The most distinctive residue at this site is a conserved serine, the one on which acyl carrier proteins normally carry their phosphopantetheine arm. The target here is an acyl carrier protein from Alphaproteobacteria (the sequence may be just one domain), and the binder is a nanobody. However plausible they look, the structures and binding effects below are computed, not measured.

Target sequence: MEQKLITVVAAALGVDPELLKLDSAAGEIEAWDSVAQINIVSEVEEEFGVSIPIEKIAELHTIRDFLLYLGAK

Starting nanobody: QVQLVESGGGLVQTGDSLRLSCAASGRSVSELHMGWFRQAPGKERELVAAIHRRRGLPYYADFAKGRFTISRDNAKNMLYLRMSSLKPEDTAVYYCAASAGGRLSSKEEEYDYWGQGTQVTVSS

Here is the predicted structure of the unmutated complex.
Amino acid sequence: MEQKLITVVAAALGVDPELLKLDSAAGEIEAWDSVAQINIVSEVEEEFGVSIPIEKIAELHTIRDFLLYLGAK
Amino acid sequence: QVQLVESGGGLVQTGDSLRLSCAASGRSVSELHMGWFRQAPGKERELVAAIHRRRGLPYYADFAKGRFTISRDNAKNMLYLRMSSLKPEDTAVYYCAASAGGRLSSKEEEYDYWGQGTQVTVSS
Repeated sequence: MEQKLITVVAAALGVDPELLKLDSAAGEIEAWDSVAQINIVSEVEEEFGVSIPIEKIAELHTIRDFLLYLGAK
Repeated sequence: QVQLVESGGGLVQTGDSLRLSCAASGRSVSELHMGWFRQAPGKERELVAAIHRRRGLPYYADFAKGRFTISRDNAKNMLYLRMSSLKPEDTAVYYCAASAGGRLSSKEEEYDYWGQGTQVTVSS
């Protein structure tokens, strides 16, 4: 569910989902700072019913990277 | 209303460890985004670490990574900051803060509830 993921990330960032795509990256989006990363992870975990290992959170650079963790539900 | 009371500050030596505690009342710490801020003399108050209300995912400022650990105890309604490898630059008043808002933030204006602060002094 790629569009659902984009929508969740956009809401966590406070940006228009039309501005985002799977290859959108933290380095390209000013609002996507380290605190935003935690908010994004938390919202994705809740919405998709998954748990992302804490040591992997810093490795999530693009929206596409989250797809690796979304298969469990 | 939420009340926050910090404790555990004091005078320590460079390289020491210290654990700060924050007793919360009025609401469960699990319902709040919580954090530790610090203010050194002549500087603006800055975030040290924060903990997201869901699952308790932590965020750390760059200077705190690897040295400080934020945690909470839901049963005791406590927030903690374990500080290790302390440096003189860590000398500051440390504040416990909480937000009932929808997102975790590093900005002090996003936090609704504040403790009175506890002094940490690290001598060389």

Numbering runs sequentially along each chain and follows no antibody scheme.

## Design 1: R103Y

R103Y, in CDR3, is favored by the calculation over the starting nanobody and becomes the running best. The start cannot be placed reliably on the target, so there are no old contacts to compare. Y103 rests against target A12, N39 and E43 and hydrogen-bonds to the backbone of A11. Its flat ring plausibly gives the loop a firmer seat on these helices than a flexible arginine does.

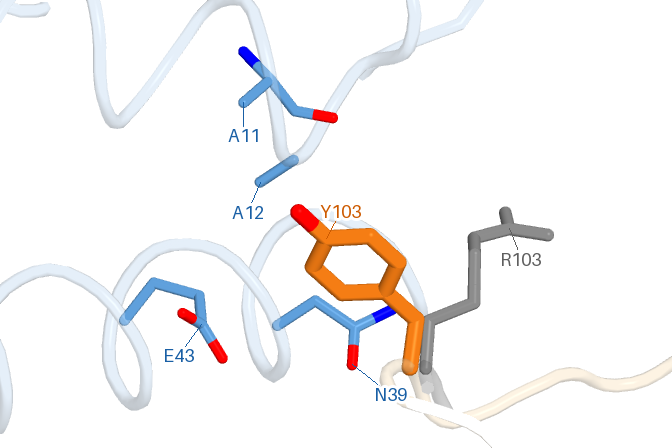
R103Y beside target A11, A12, N39 and E43, with the old side chain gray, the new one orange and target residues blue. In every panel, a dashed line is a polar contact in that particular model; the text counts only contacts that most of the models share.

## Design 2: S30N

With S30N in CDR1, the model finds binding about as likely as before, and the mutation is not kept. Neither serine nor asparagine touches the target consistently, which probably explains the indifference.

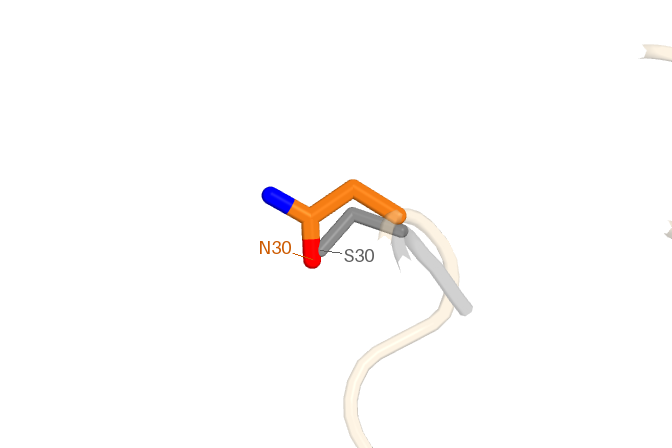
S30N, with no target residue near enough to draw.

## Design 3: P58M/Y59F/G102R

Combining P58M/Y59F/G102R makes binding more likely by the model, and all three are carried forward. In CDR2, position 58 only grazes target I38 either way, while position 59 keeps target V35 but loses S34. In CDR3, a glycine that hardly reached target E43 becomes an arginine that forms a salt bridge with it. That bridge is an attractive explanation, but this design alone cannot divide the credit.

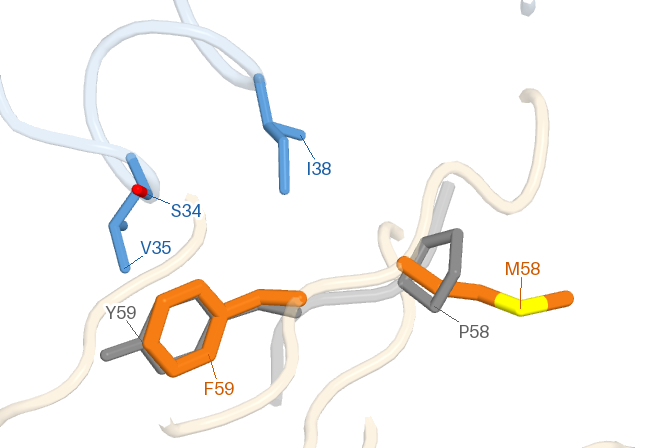
Y59F and P58M near target S34, V35 and I38.

## Design 4: L104K

The CDR3 mutation L104K is strongly disfavored by the calculation. In the running best, L104 lies against target I38 while its backbone hydrogen-bonds to target N39. With lysine, no dependable binding pose emerges. A likely reason is the cost of putting a charge against a hydrophobic side chain.

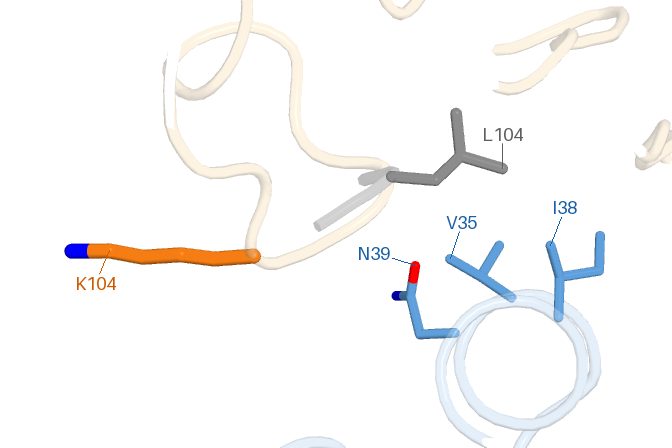
L104K laid onto the earlier design's pose, with target V35, I38 and N39.

## Design 5: L104S

L104S leaves the nanobody far less likely to bind, by the model, which cannot settle on a placement. Serine could in principle keep the backbone hydrogen bond to target N39, but it is too small and polar to cover I38 as leucine does. This suggests that position 104 needs nonpolar bulk, and that being uncharged is not enough.

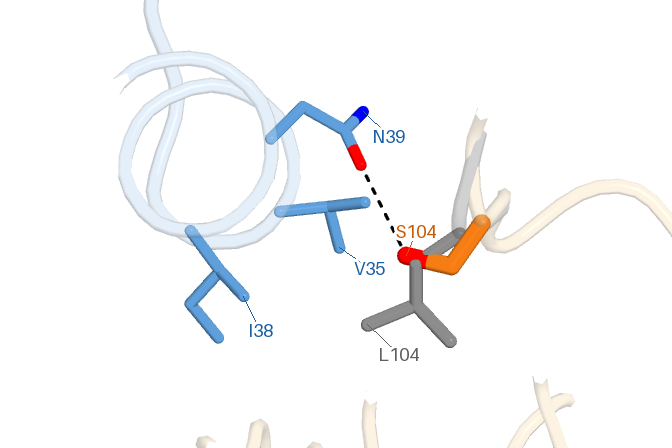
L104S alongside target V35, I38 and N39.

## Design 6: Y103R

Restoring the original arginine with Y103R is heavily disfavored by the calculation. The contacts do not explain it: R103 still lies against target A12 and N39, adds a hydrogen bond to the A11 backbone, and forms a salt bridge with E43. Perhaps the ring's fit matters more than another charge beside the binder's R102, which already pairs with that glutamate.

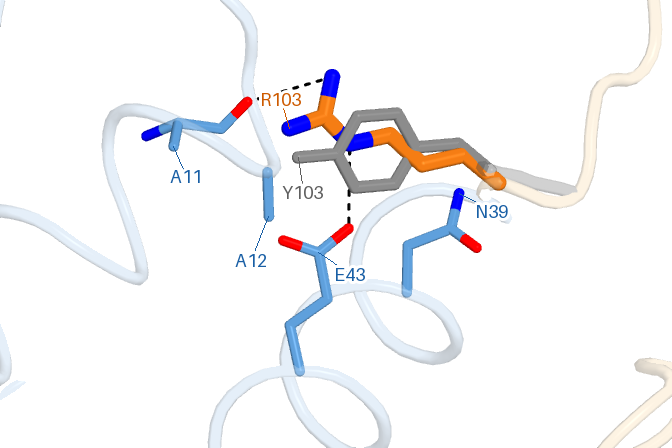
Y103R among target A11, A12, N39 and E43.

## Design 7: L104F

By the model, L104F lowers the likelihood of binding, so leucine stays. Phenylalanine preserves both the packing against target I38 and the backbone hydrogen bond to N39. Its hydrophobicity may be why it suffers less than lysine or serine. The unchanged contacts leave the loss itself unexplained, though a rigid ring may fit less snugly.

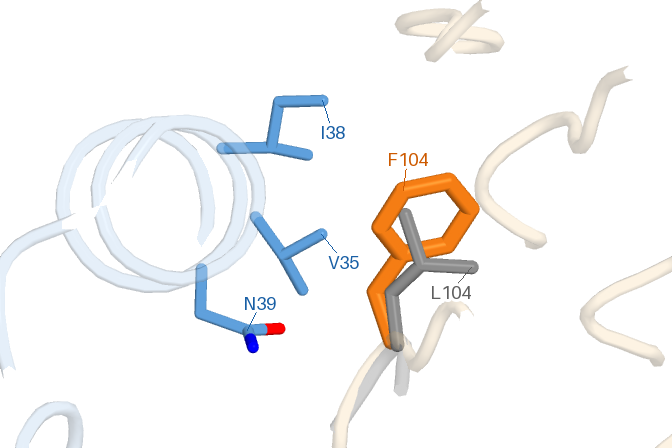
L104F next to target V35, I38 and N39.

## Design 8: F59R

F59R is sharply disfavored by the calculation. Arginine retains the contact that phenylalanine makes with target V35 and adds a hydrogen bond to S34, the conserved serine, so no lost contact accounts for the drop. One inference is that a charged group beside valine gives up more in hydration than the new bond repays.

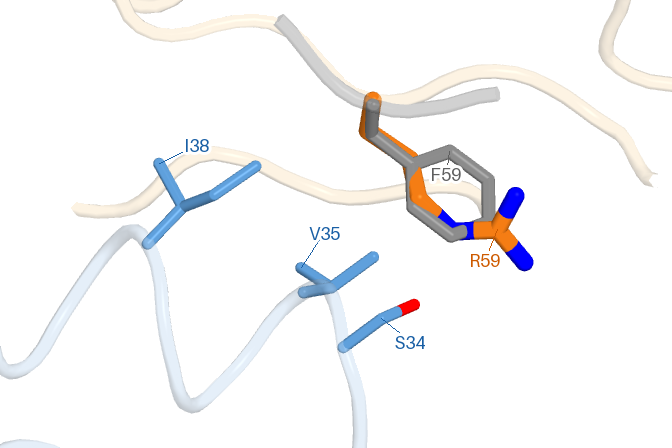
F59R with target S34, V35 and I38.

## Design 9: F59V

Valine at the same position, F59V, is neither favored nor disfavored, and the running best keeps F59. V59 touches target I38 as well as V35, and the binder's R54 gains a hydrogen bond to target S42. Read alongside the arginine result, this suggests that position 59 suits a nonpolar side chain but need not be aromatic.

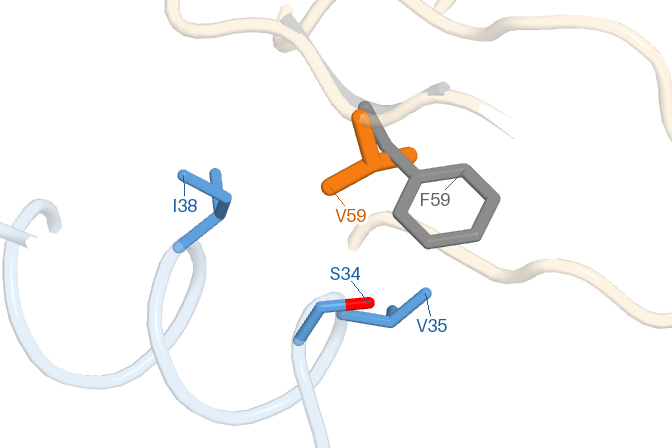
F59V beside target S34, V35 and I38.

## Design 10: R55W

R55W, in CDR2, makes binding much less likely by the model. R55 lies along target E45, forms a salt bridge with it and hydrogen-bonds to the backbone of target I52, in a loop. Tryptophan trades all of that for packing and a hydrogen bond at target S42. Arginine's long reach and charged tip appear to suit this spot in a way that bulk cannot replace.

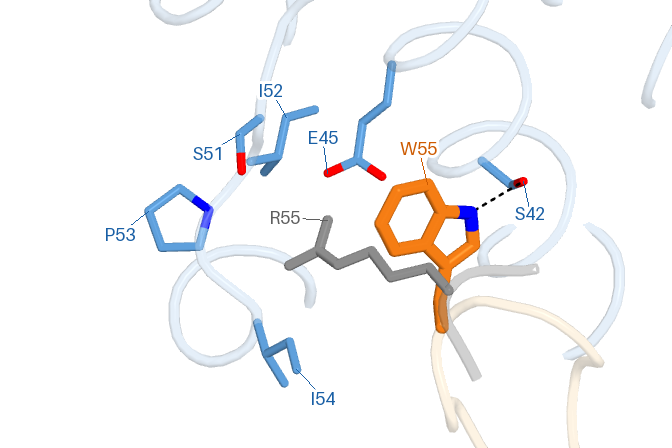
R55W with target S42, E45, S51, I52, P53 and I54.

## Design 11: R102K

The calculation has no real preference about R102K, so arginine remains. Lysine keeps the salt bridge to target E43, and the binder's R54 picks one up with the same glutamate. Positive charge seems to matter more at position 102 than the particular group that carries it.

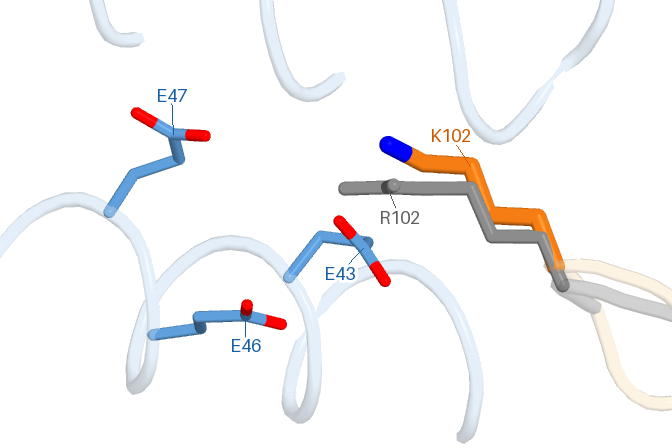
R102K near target E43, E46 and E47.

## Design 12: H52V

H52V, in CDR2, leaves the modelled chance of binding about level and is not adopted. Histidine sits against target I38 and S42, whereas valine only brushes them. Elsewhere, the binder's F59 gains contact with target I38 while L104 loses it, so the changes may roughly cancel.

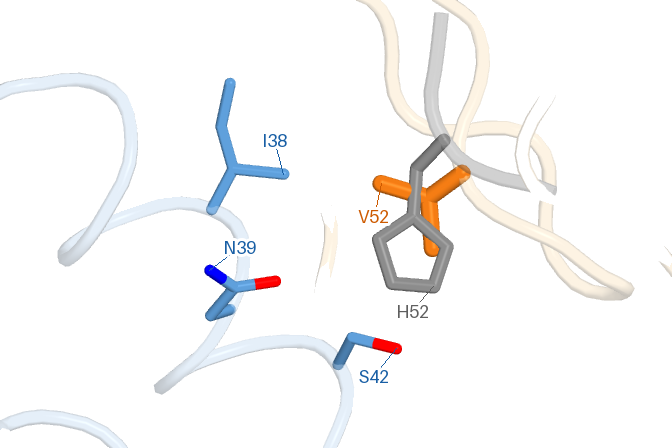
H52V alongside target I38, N39 and S42.

## Design 13: R55V

Shortening the side chain with R55V is disfavored by the calculation. Valine reaches only target S42, giving up the E45 salt bridge and the bond to the target's I52 backbone. A new hydrogen bond from the binder's R54 to target S42 does not make up the difference. Large and small replacements lose the same interactions, which points to those as the source of arginine's value.

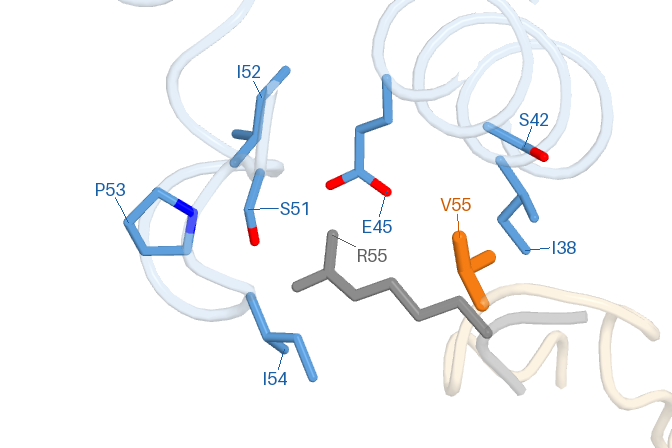
R55V with target I38, S42, E45 and S51 through I54.

## Design 14: F59L/Y103W/L104K

The triple mutant F59L/Y103W/L104K is far less likely to bind, by the model. The original residues cover target V35, A12, N39, E43 and I38, while the variant has no trustworthy pose. L104K alone caused a similar collapse and could be sufficient here, so little can be concluded about L59 or W103.

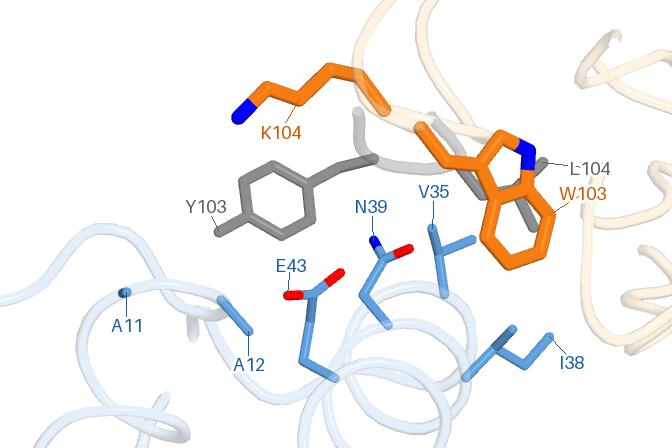
Y103W and L104K laid onto the earlier design's pose, with target A11, A12, V35, I38, N39 and E43.

## Design 15: L104W

The calculation strongly disfavors L104W. Leucine's contacts with target I38 and N39 give way to a complex too uncertain to interpret. With phenylalanine worse than leucine and tryptophan much worse, the space at position 104 appears to have a size limit as well as a preference for hydrophobic groups.

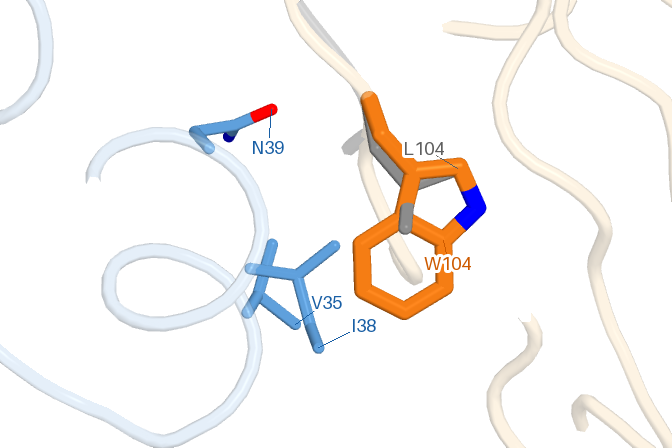
L104W near target V35, I38 and N39.

## Design 16: H52N

H52N raises the likelihood of binding by the model and joins the running best. Asparagine keeps histidine's packing against target I38 and turns a simple contact with S42 into a hydrogen bond. Valine, whose side chain cannot make that bond, brought no gain, so a well-placed amide is the likely advantage.

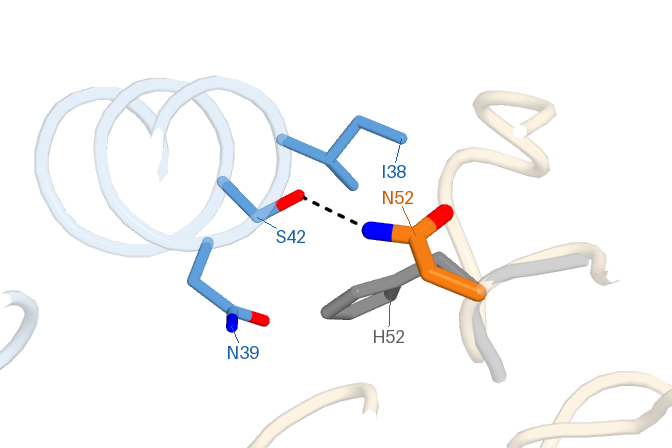
H52N next to target I38, N39 and S42.

## Design 17: R53I/Y103R/L104E

Together, R53I/Y103R/L104E are heavily disfavored by the calculation, and no reliable placement survives. In the running best, R53 forms salt bridges with target E43 and E46, Y103 covers target A12, N39 and E43, and L104 now touches target V35 as well as I38. Y103R was already harmful alone. Removing a positive charge and adding a negative one near this acidic surface probably hurts too, but neither mutation is isolated.

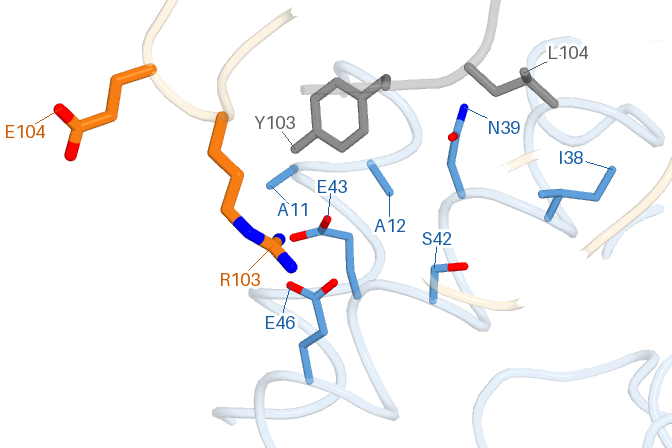
Y103R and L104E laid onto the earlier design's pose, with target A11, A12, I38, N39, S42, E43 and E46.

## Design 18: R102G

Going back to glycine with R102G makes binding less likely, by the model. The salt bridge to target E43 disappears, leaving only a glancing contact. This isolates one mutation from design 3 and supports a real contribution from R102. Since lysine serves about equally well, charge is the probable reason, although glycine may also loosen the loop.

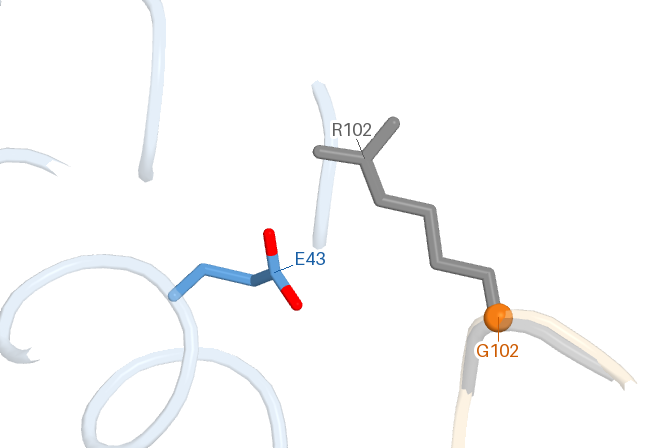
R102G beside target E43.

## Design 19: Y103Q

Y103Q is disfavored by the calculation, and tyrosine is retained. Glutamine still meets target N39 but no longer rests on A12 or E43. Both glutamine and arginine fall short here, consistent with a patch that prefers a broad, rigid ring to a flexible polar chain.

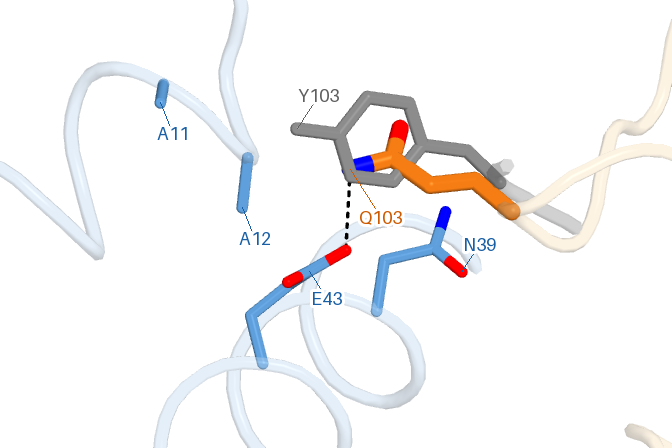
Y103Q with target A11, A12, N39 and E43.

## What this target wants

The best overall is design 16, which carries H52N/P58M/Y59F/G102R/R103Y. By the model it is far more likely to bind than the starting nanobody, though confidence in its predicted interface is only moderate.

Final nanobody: QVQLVESGGGLVQTGDSLRLSCAASGRSVSELHMGWFRQAPGKERELVAAINRRRGLMFYADFAKGRFTISRDNAKNMLYLRMSSLKPEDTAVYYCAASAGRYLSSKEEEYDYWGQGTQVTVSS

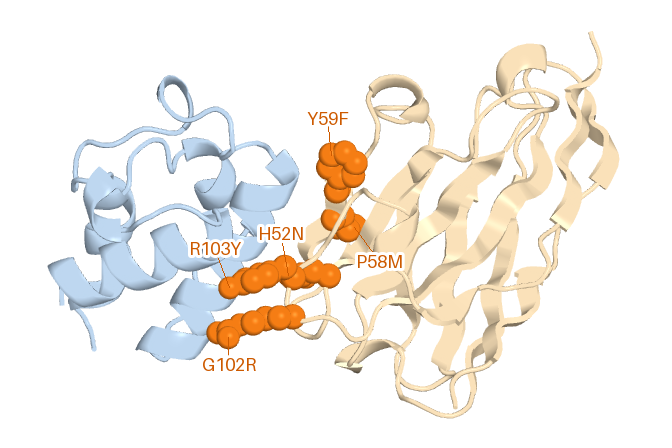
The whole final complex, with the target pale blue, the binder pale orange and side chains that differ from the start as orange spheres.

The predictions favor a binder that uses CDR2 and CDR3 to cover a hydrophobic patch and pair with the glutamates beside it. On the hydrophobic side, the binder's L104 sits on target V35 and I38 and bonds through its backbone to N39, and leucine outperforms every replacement tried. Binder F59 meets target S34 and V35 in the final complex, with valine a comparable option when tested. Binder L57 lies against target I38, V41, I54 and I57, but is never varied.

On the acidic side, the predictions favor arginine at binder position 55, reaching target E45 and the I52 backbone, and arginine or lysine at 102, facing target E43. Binder R53 pairs with target E43 and E46, and R54 with target E46, though neither arginine is tested alone. Tyrosine is preferred at binder position 103, over target A12, N39 and E43, and asparagine at 52, where it can hydrogen-bond to target S42.

The predictions argue against charged, small polar or aromatic residues at binder position 104, arginine at 59 or 103, and giving up the positive charge at 55 or 102. Acidic as the target is, positive charge is favored only at particular positions, and an extra hydrogen bond or salt bridge does not by itself make a better design.